# A nanobody against a DUF2470 domain: reading the interface one mutation at a time

Let's begin with a histidine. It sits in a short loop, with acidic residues on either side, at a site built mostly from helices. Its ring can both form hydrogen bonds and lie against nonpolar side chains. It belongs to our target, a DUF2470 domain-containing protein from Stackebrandtia.

The target sequence: MSNPFTPEVIAAITRHMNHDHGEDTLLICRGVGGHPDATAATMDTFDGDGADFTATVGGSPTTLRIPWSRPLTQRAEVRPEIVRIFHESRAKLGLAD

The starting nanobody: QVQLQESGGGLVQAGGSLRLSCAASAAIIRNYDMGWYRQAPGKERAAAAAARLGGSTKAADSVKGRFTISRDNAKNTVYLQMNSLKPEDTAVYYCAATELFEPEPAYWGQGTQVTVSS

Residues are numbered sequentially along each chain, without an antibody numbering scheme. Every structure here, and every verdict on whether binding rises, falls or holds, comes from computation rather than experiment.

Our histidine is target H21, initially met by the binder's D33 and R52. The binder's CDR3 loop lies against target H16, M17, R79 and I82, its CDR2 against E23, D24 and F86, and its CDR1 against V83, H87 and D97. Each trial modifies the best design so far, which we'll call the incumbent.

## Trial 1: F101P

F101P, in CDR3, ranks worse than the starting design. The phenylalanine rests against target I13, H16, M17, R79 and I82, and its backbone hydrogen-bonds to H16. With proline, the complex cannot be modelled reliably. Proline lacks both the aromatic ring and a backbone NH, and either loss could matter.

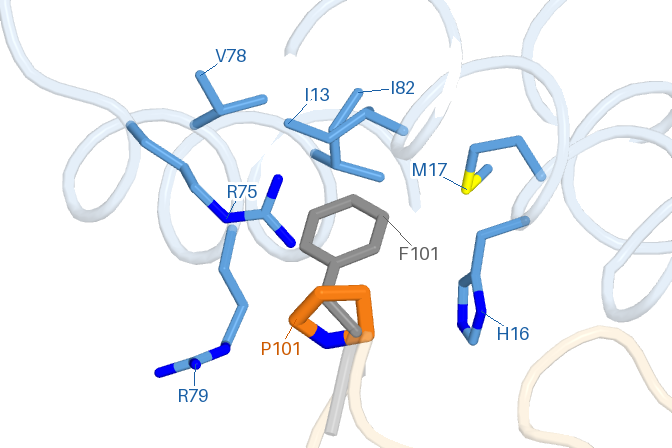
F101P laid onto the earlier pose near target H16, M17 and I82, with the old side chain gray, the new one orange and target residues blue. Only one of the repeated predictions is pictured each time, with dashes for its possible hydrogen bonds; the text goes by what most predictions agree on, which may be fewer bonds.

## Trial 2: D33Q

D33Q, in CDR1, is predicted to weaken binding. The aspartate hydrogen-bonds to target H21. Glutamine can form hydrogen bonds too, but it is longer and uncharged, and this variant finds no dependable binding arrangement.

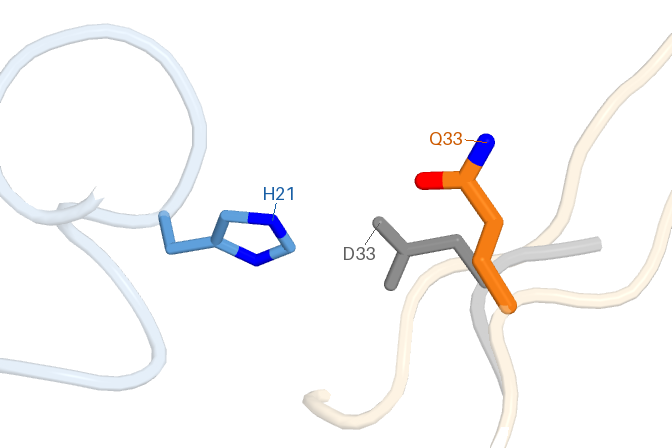
D33Q beside target H21.

## Trial 3: D33Y

D33Y underperforms in silico. A bulky ring replaces the small carboxylate that bonds to target H21, and the nanobody's placement becomes uncertain. Being able to hydrogen-bond is apparently not enough here, so we keep the starting design.

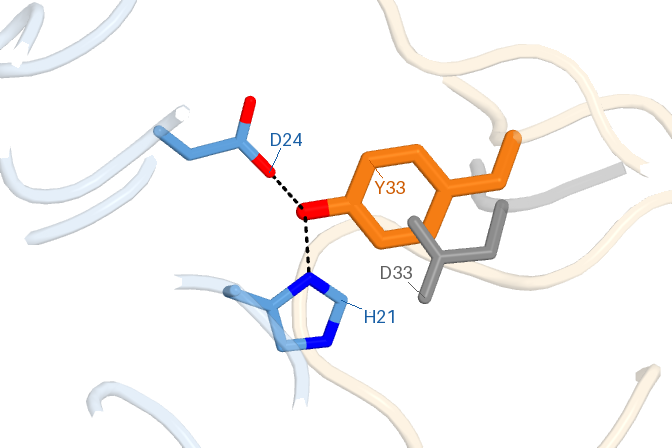
D33Y near target H21 and D24.

## Trial 4: L53A

L53A, in CDR2, ranks better and becomes the incumbent. Leucine leans on target F86, whereas alanine only grazes F86 and R90. Why would less contact help?

The whole nanobody shifts. Binder L100 now reaches target V83 and F86, and binder F101 gains H21. In exchange, binder R30 and N31 lose their hydrogen bonds to target H87, and R30 loses its salt bridge to D97. A plausible reading is that trimming the side chain lets CDR3 settle more fully onto the hydrophobic surface.

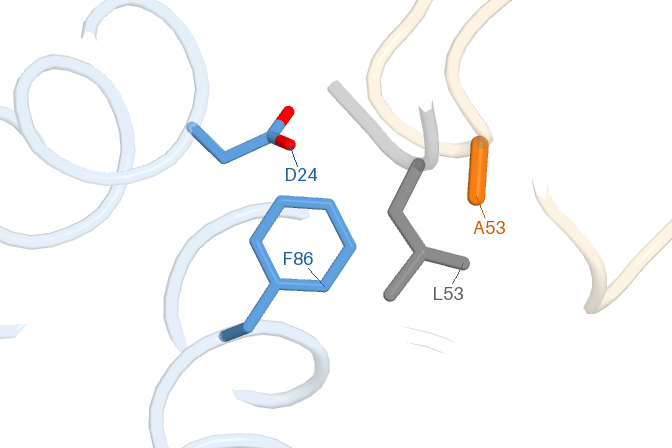
L53A near target D24 and F86.

## Trial 5: D33Y

On this new background, D33Y ranks far worse. The aspartate now makes only glancing contact with target H21, yet tyrosine again leaves the complex without a credible model. That suggests D33 matters for more than its original hydrogen bond.

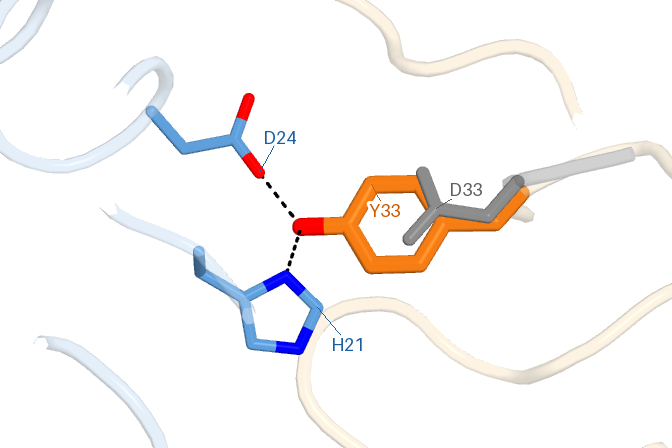
D33Y on the L53A background, near target H21 and D24.

## Trial 6: F101L

F101L is predicted to be strongly deleterious. In the incumbent, the phenylalanine nestles among target M17, H21, D24, I82, V83 and F86, with its backbone bonded to H16. Leucine preserves hydrophobicity and the backbone NH, but no reliable docking emerges. The pocket seems to need the size and flat shape of the ring.

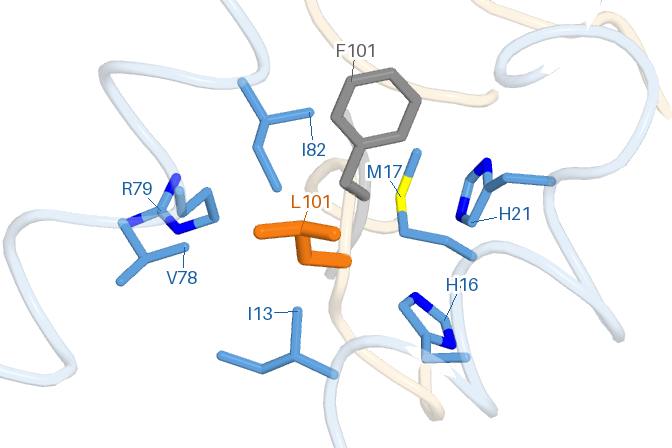
F101L near target H16, M17, H21 and I82.

## Trial 7: E102D

E102D, in CDR3, is expected to give a weaker binder. Glutamate lies along target R79 and bonds to H16 through its backbone, while aspartate hardly reaches either. Binder P103 picks up contact with H16, but binder R52 loses its packing against H21. The charge is unchanged, so the missing methylene probably costs useful reach.

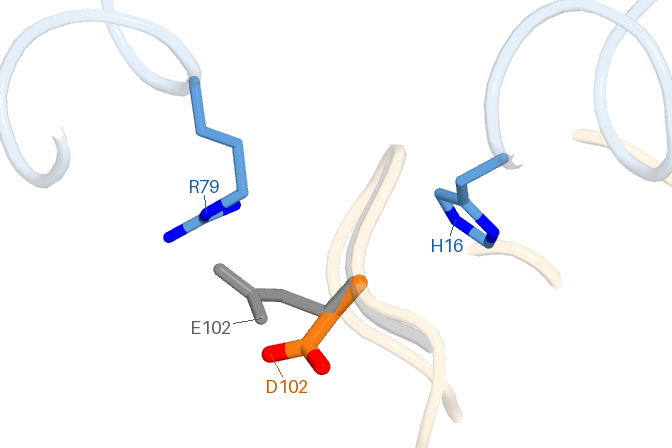
E102D beside target H16 and R79.

## Trial 8: F101D

F101D underperforms badly in silico. The ring's contacts with target M17, I82, V83 and F86 give way to a complex that cannot be placed with confidence. Burying a carboxylate among such side chains would mean stripping away its water with little in return.

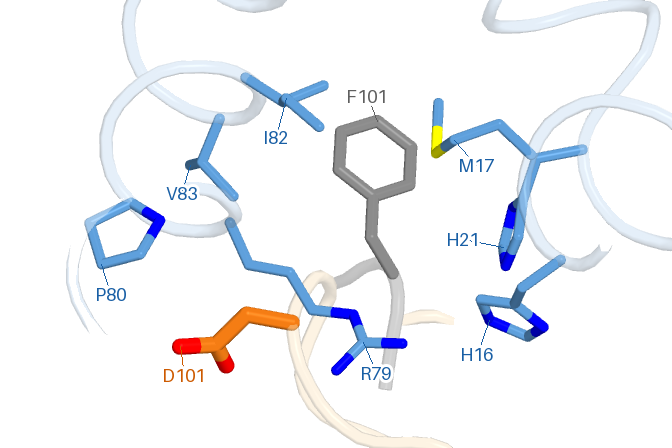
F101D laid onto the earlier pose near target M17, H21, I82 and V83.

## Trial 9: S56R

S56R, in CDR2, is predicted to be neutral. Serine touches target E23 and hydrogen-bonds to it; arginine keeps the touch and forms a salt bridge instead. One polar interaction replaces another, perhaps with water competing for both. The incumbent keeps its serine.

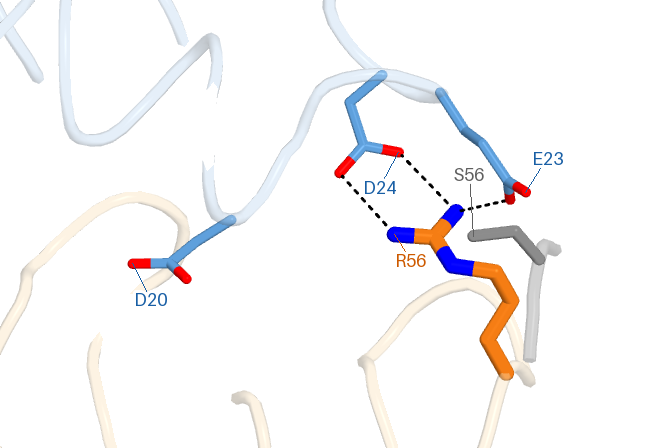
S56R near target D20, E23 and D24.

## Trial 10: R30I

R30I, in CDR1, is predicted to strengthen binding, and we carry it forward. Since the nanobody shifted, the arginine has had no lasting partner on the target. Isoleucine rests against target D97, and binder N31 regains its hydrogen bond to H87. A compact, branched side chain may seat this loop better than a long, flexible one.

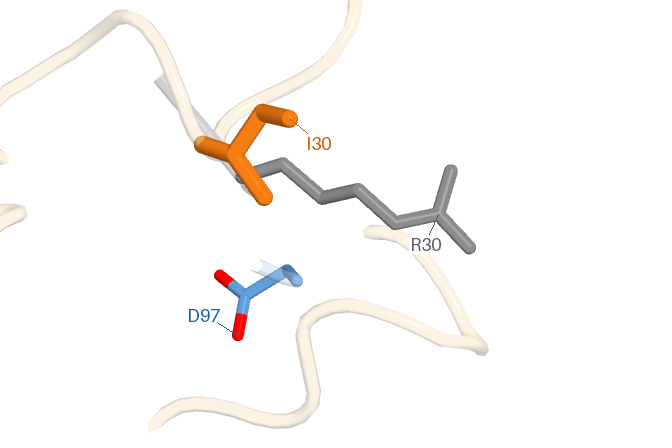
R30I beside target D97.

## Trial 11: A53I

A53I ranks far below the incumbent. Alanine brushes target F86 and R90, but the larger isoleucine holds no consistent contact at all. Binder N31 loses its bond to target H87, and although binder D33 moves away from the like-charged target D24, that relief does not compensate. With alanine ahead of both leucine and isoleucine, position 53 appears to favor a small residue.

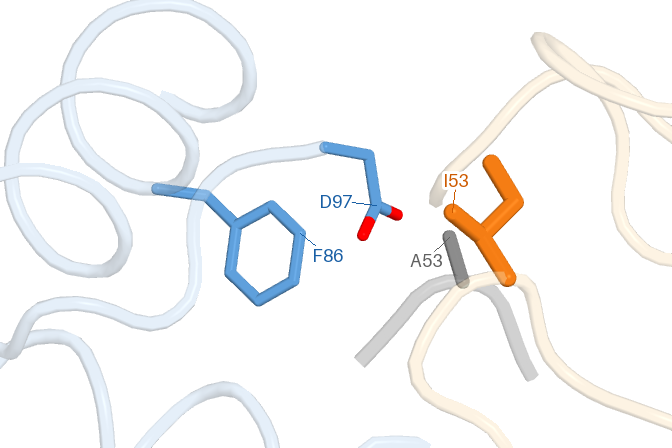
A53I near target F86 and D97.

## Trial 12: F101P

Tried on the current incumbent, F101P is predicted to weaken binding severely. The phenylalanine occupies the pocket around target M17, H21, I82 and F86, and its backbone bonds to H16. Proline can hardly reproduce that fit, and once again no trustworthy complex results.

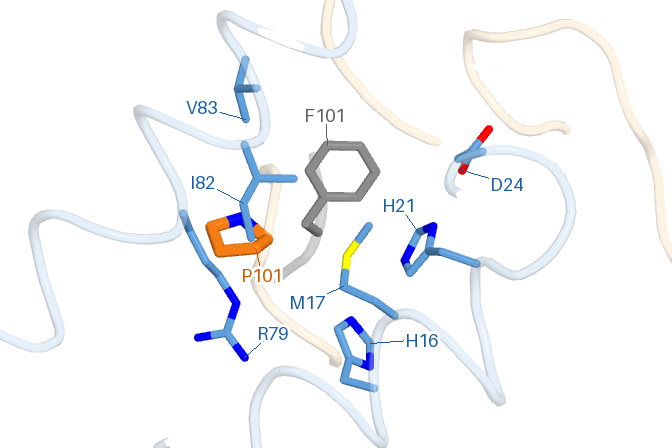
F101P laid onto the incumbent's pose near target H16, M17, H21 and I82.

## Trial 13: L100K

L100K, in CDR3, is expected to make a much weaker binder. Leucine covers target V83 and F86, while the lysine variant has no well-defined binding position. Lysine brings a charged tip to a nonpolar patch, a likely mismatch.

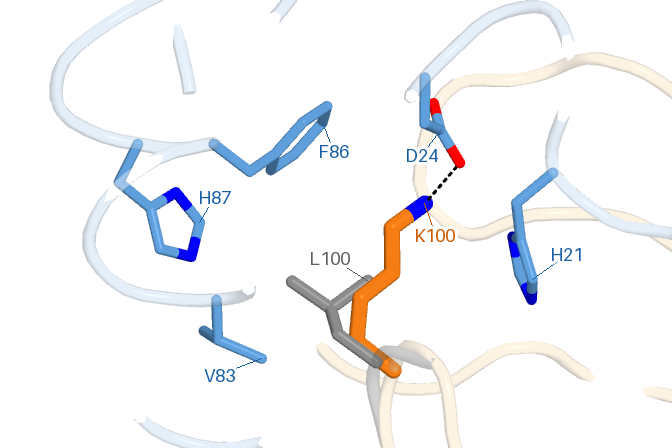
L100K near target V83, F86 and H87.

## Trial 14: I29F and G54N

Together, I29F in CDR1 and G54N in CDR2 outperform the incumbent in silico, and both are kept. Position 29 has no persistent target contact before or after. At position 54, glycine only skims target D24, L27, F86 and R90. Asparagine hydrogen-bonds to E23 and D24, lies against D24 and F86, and makes a backbone hydrogen bond to R90.

Elsewhere, binder I30 gains contact with target H87, and binder D33 no longer sits close to target D24. A neutral amide is a good hydrogen-bond donor for an acidic patch, so N54 offers the visible explanation. But neither mutation is tested alone, and we cannot divide the credit.

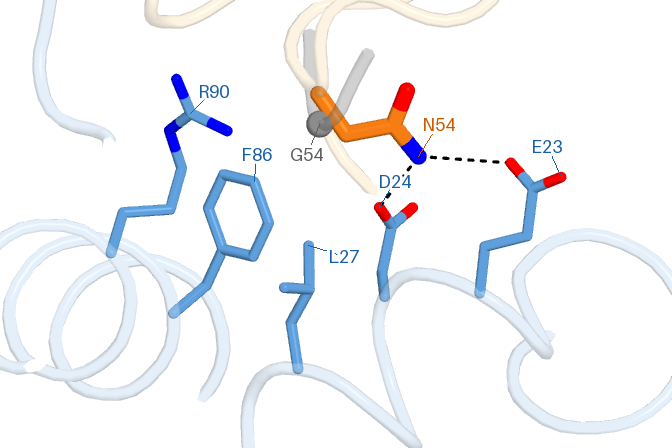
G54N near target E23, D24, F86 and R90.

## Trial 15: D33S

D33S is predicted to be highly deleterious. The aspartate's faint contact with target H21 disappears, and the effects spread into CDR2. Binder N54 loses target F86 and its backbone bond to R90, and binder S56 loses its bond to E23. Since smaller and larger replacements both fare poorly, bulk alone is not the explanation. D33 may help organize the neighboring loop.

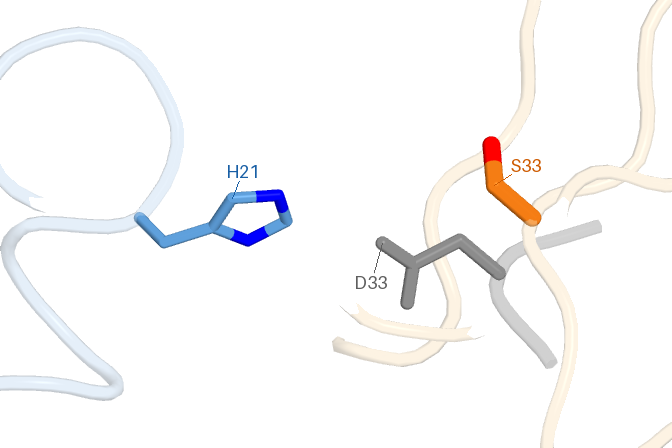
D33S beside target H21.

## Trial 16: R52T

R52T, in CDR2, ranks far worse. Arginine extends to the backbone of target D20 and hydrogen-bonds there. With threonine, the model offers no convincing complex. The long reach of arginine probably matters, and its positive charge may also suit these acidic surroundings.

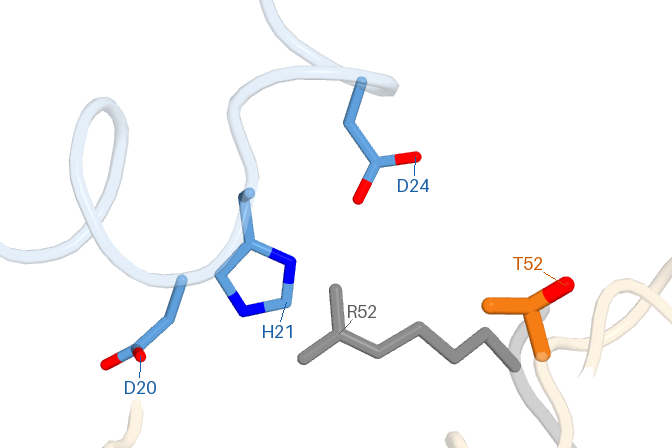
R52T laid onto the earlier pose near target D20, H21 and D24.

## Trial 17: D33E and R52Y

D33E with R52Y underperforms by a wide margin in silico. Where aspartate just grazes target H21, the longer glutamate brings its negative charge close to target D24. Tyrosine gives up the arginine's bond to the D20 backbone and finds no stable substitute. Binder N54 also loses target F86 and R90. Charge repulsion and the missing bond could both contribute, and this trial cannot separate them.

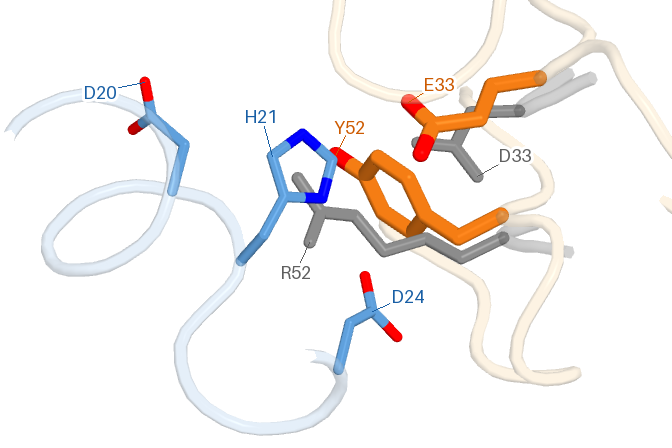
D33E and R52Y near target D20, H21 and D24.

## Trial 18: Y32L

Y32L, in CDR1, is predicted to be beneficial and joins the incumbent. Neither tyrosine nor leucine maintains contact with the target, so the contacts do not explain this result. An effect on the loop's own shape is possible.

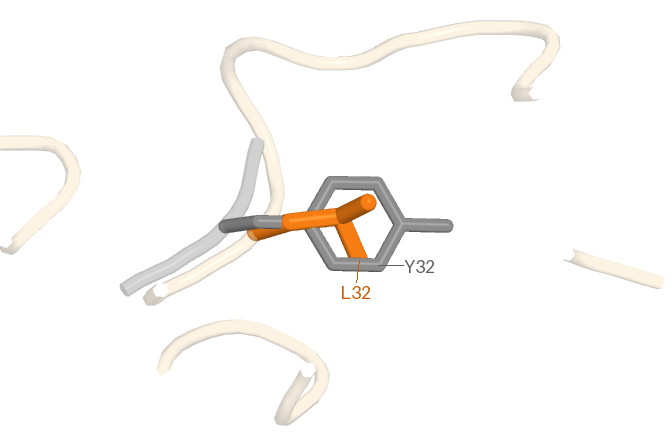
Y32L, with no target residue close enough to be drawn.

## Trial 19: I30T and N31Y

I30T with N31Y, both in CDR1, is expected to give a far weaker binder. Isoleucine lies against target H87 and D97, whereas threonine retains only a backbone hydrogen bond to H87. Asparagine hydrogen-bonds to H87, and tyrosine trades that bond for packing against V83 and H87. The exchange appears unfavorable, though we cannot blame either mutation individually. Neither is kept.

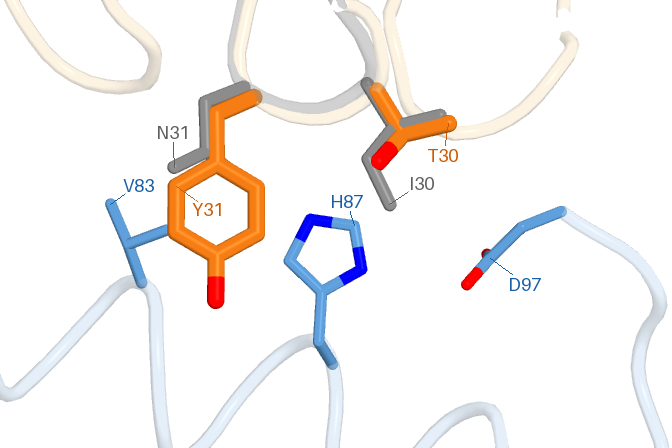
I30T and N31Y near target V83, H87 and D97.

## The resulting design

The best design overall is the incumbent from trial 18, carrying I29F, R30I, Y32L, L53A and G54N. It ranks far better than the start, and its interface is predicted with confidence.

Its sequence: QVQLQESGGGLVQAGGSLRLSCAASAAIFINLDMGWYRQAPGKERAAAAAARANGSTKAADSVKGRFTISRDNAKNTVYLQMNSLKPEDTAVYYCAATELFEPEPAYWGQGTQVTVSS

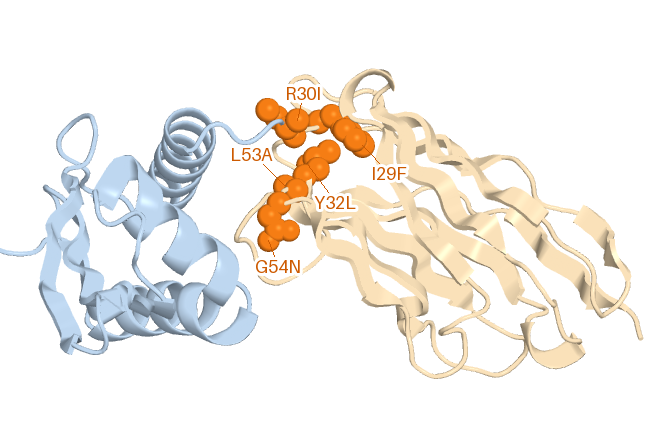
The whole final complex, with the target pale blue, the binder pale orange and the side chains that differ from the start as orange spheres.

## What this target wants

The predictions favor a hydrophobic center supplied by CDR3. Binder F101 fills the pocket formed by target M17, H21, D24, I82, V83 and F86, and L100 covers V83 and F86. Keep the aromatic ring at 101 and a nonpolar side chain at 100, avoiding charge at either and proline or leucine at 101. At 102, glutamate is preferred to the shorter aspartate, forming a salt bridge with target R79 and a backbone bond to H16.

Around our opening histidine, the models favor well-placed hydrogen-bond donors. Binder R52 bonds to target H21 and the D20 backbone, and N54, adopted together with F29, bonds to D24. Keep position 53 small, and retain D33, which resists every replacement tried despite its sparse contact. Position 56 accepts serine or arginine about equally.

At the CDR1 edge, the favored arrangement has binder I30 against target H87 and D97, with N31 hydrogen-bonded to H87 and leucine at the noncontacting position 32. Across this site, an added salt bridge or a larger side chain is no guarantee of stronger predicted binding. What seems to count is letting the hydrophobic center settle while the polar contacts around it stay within reach.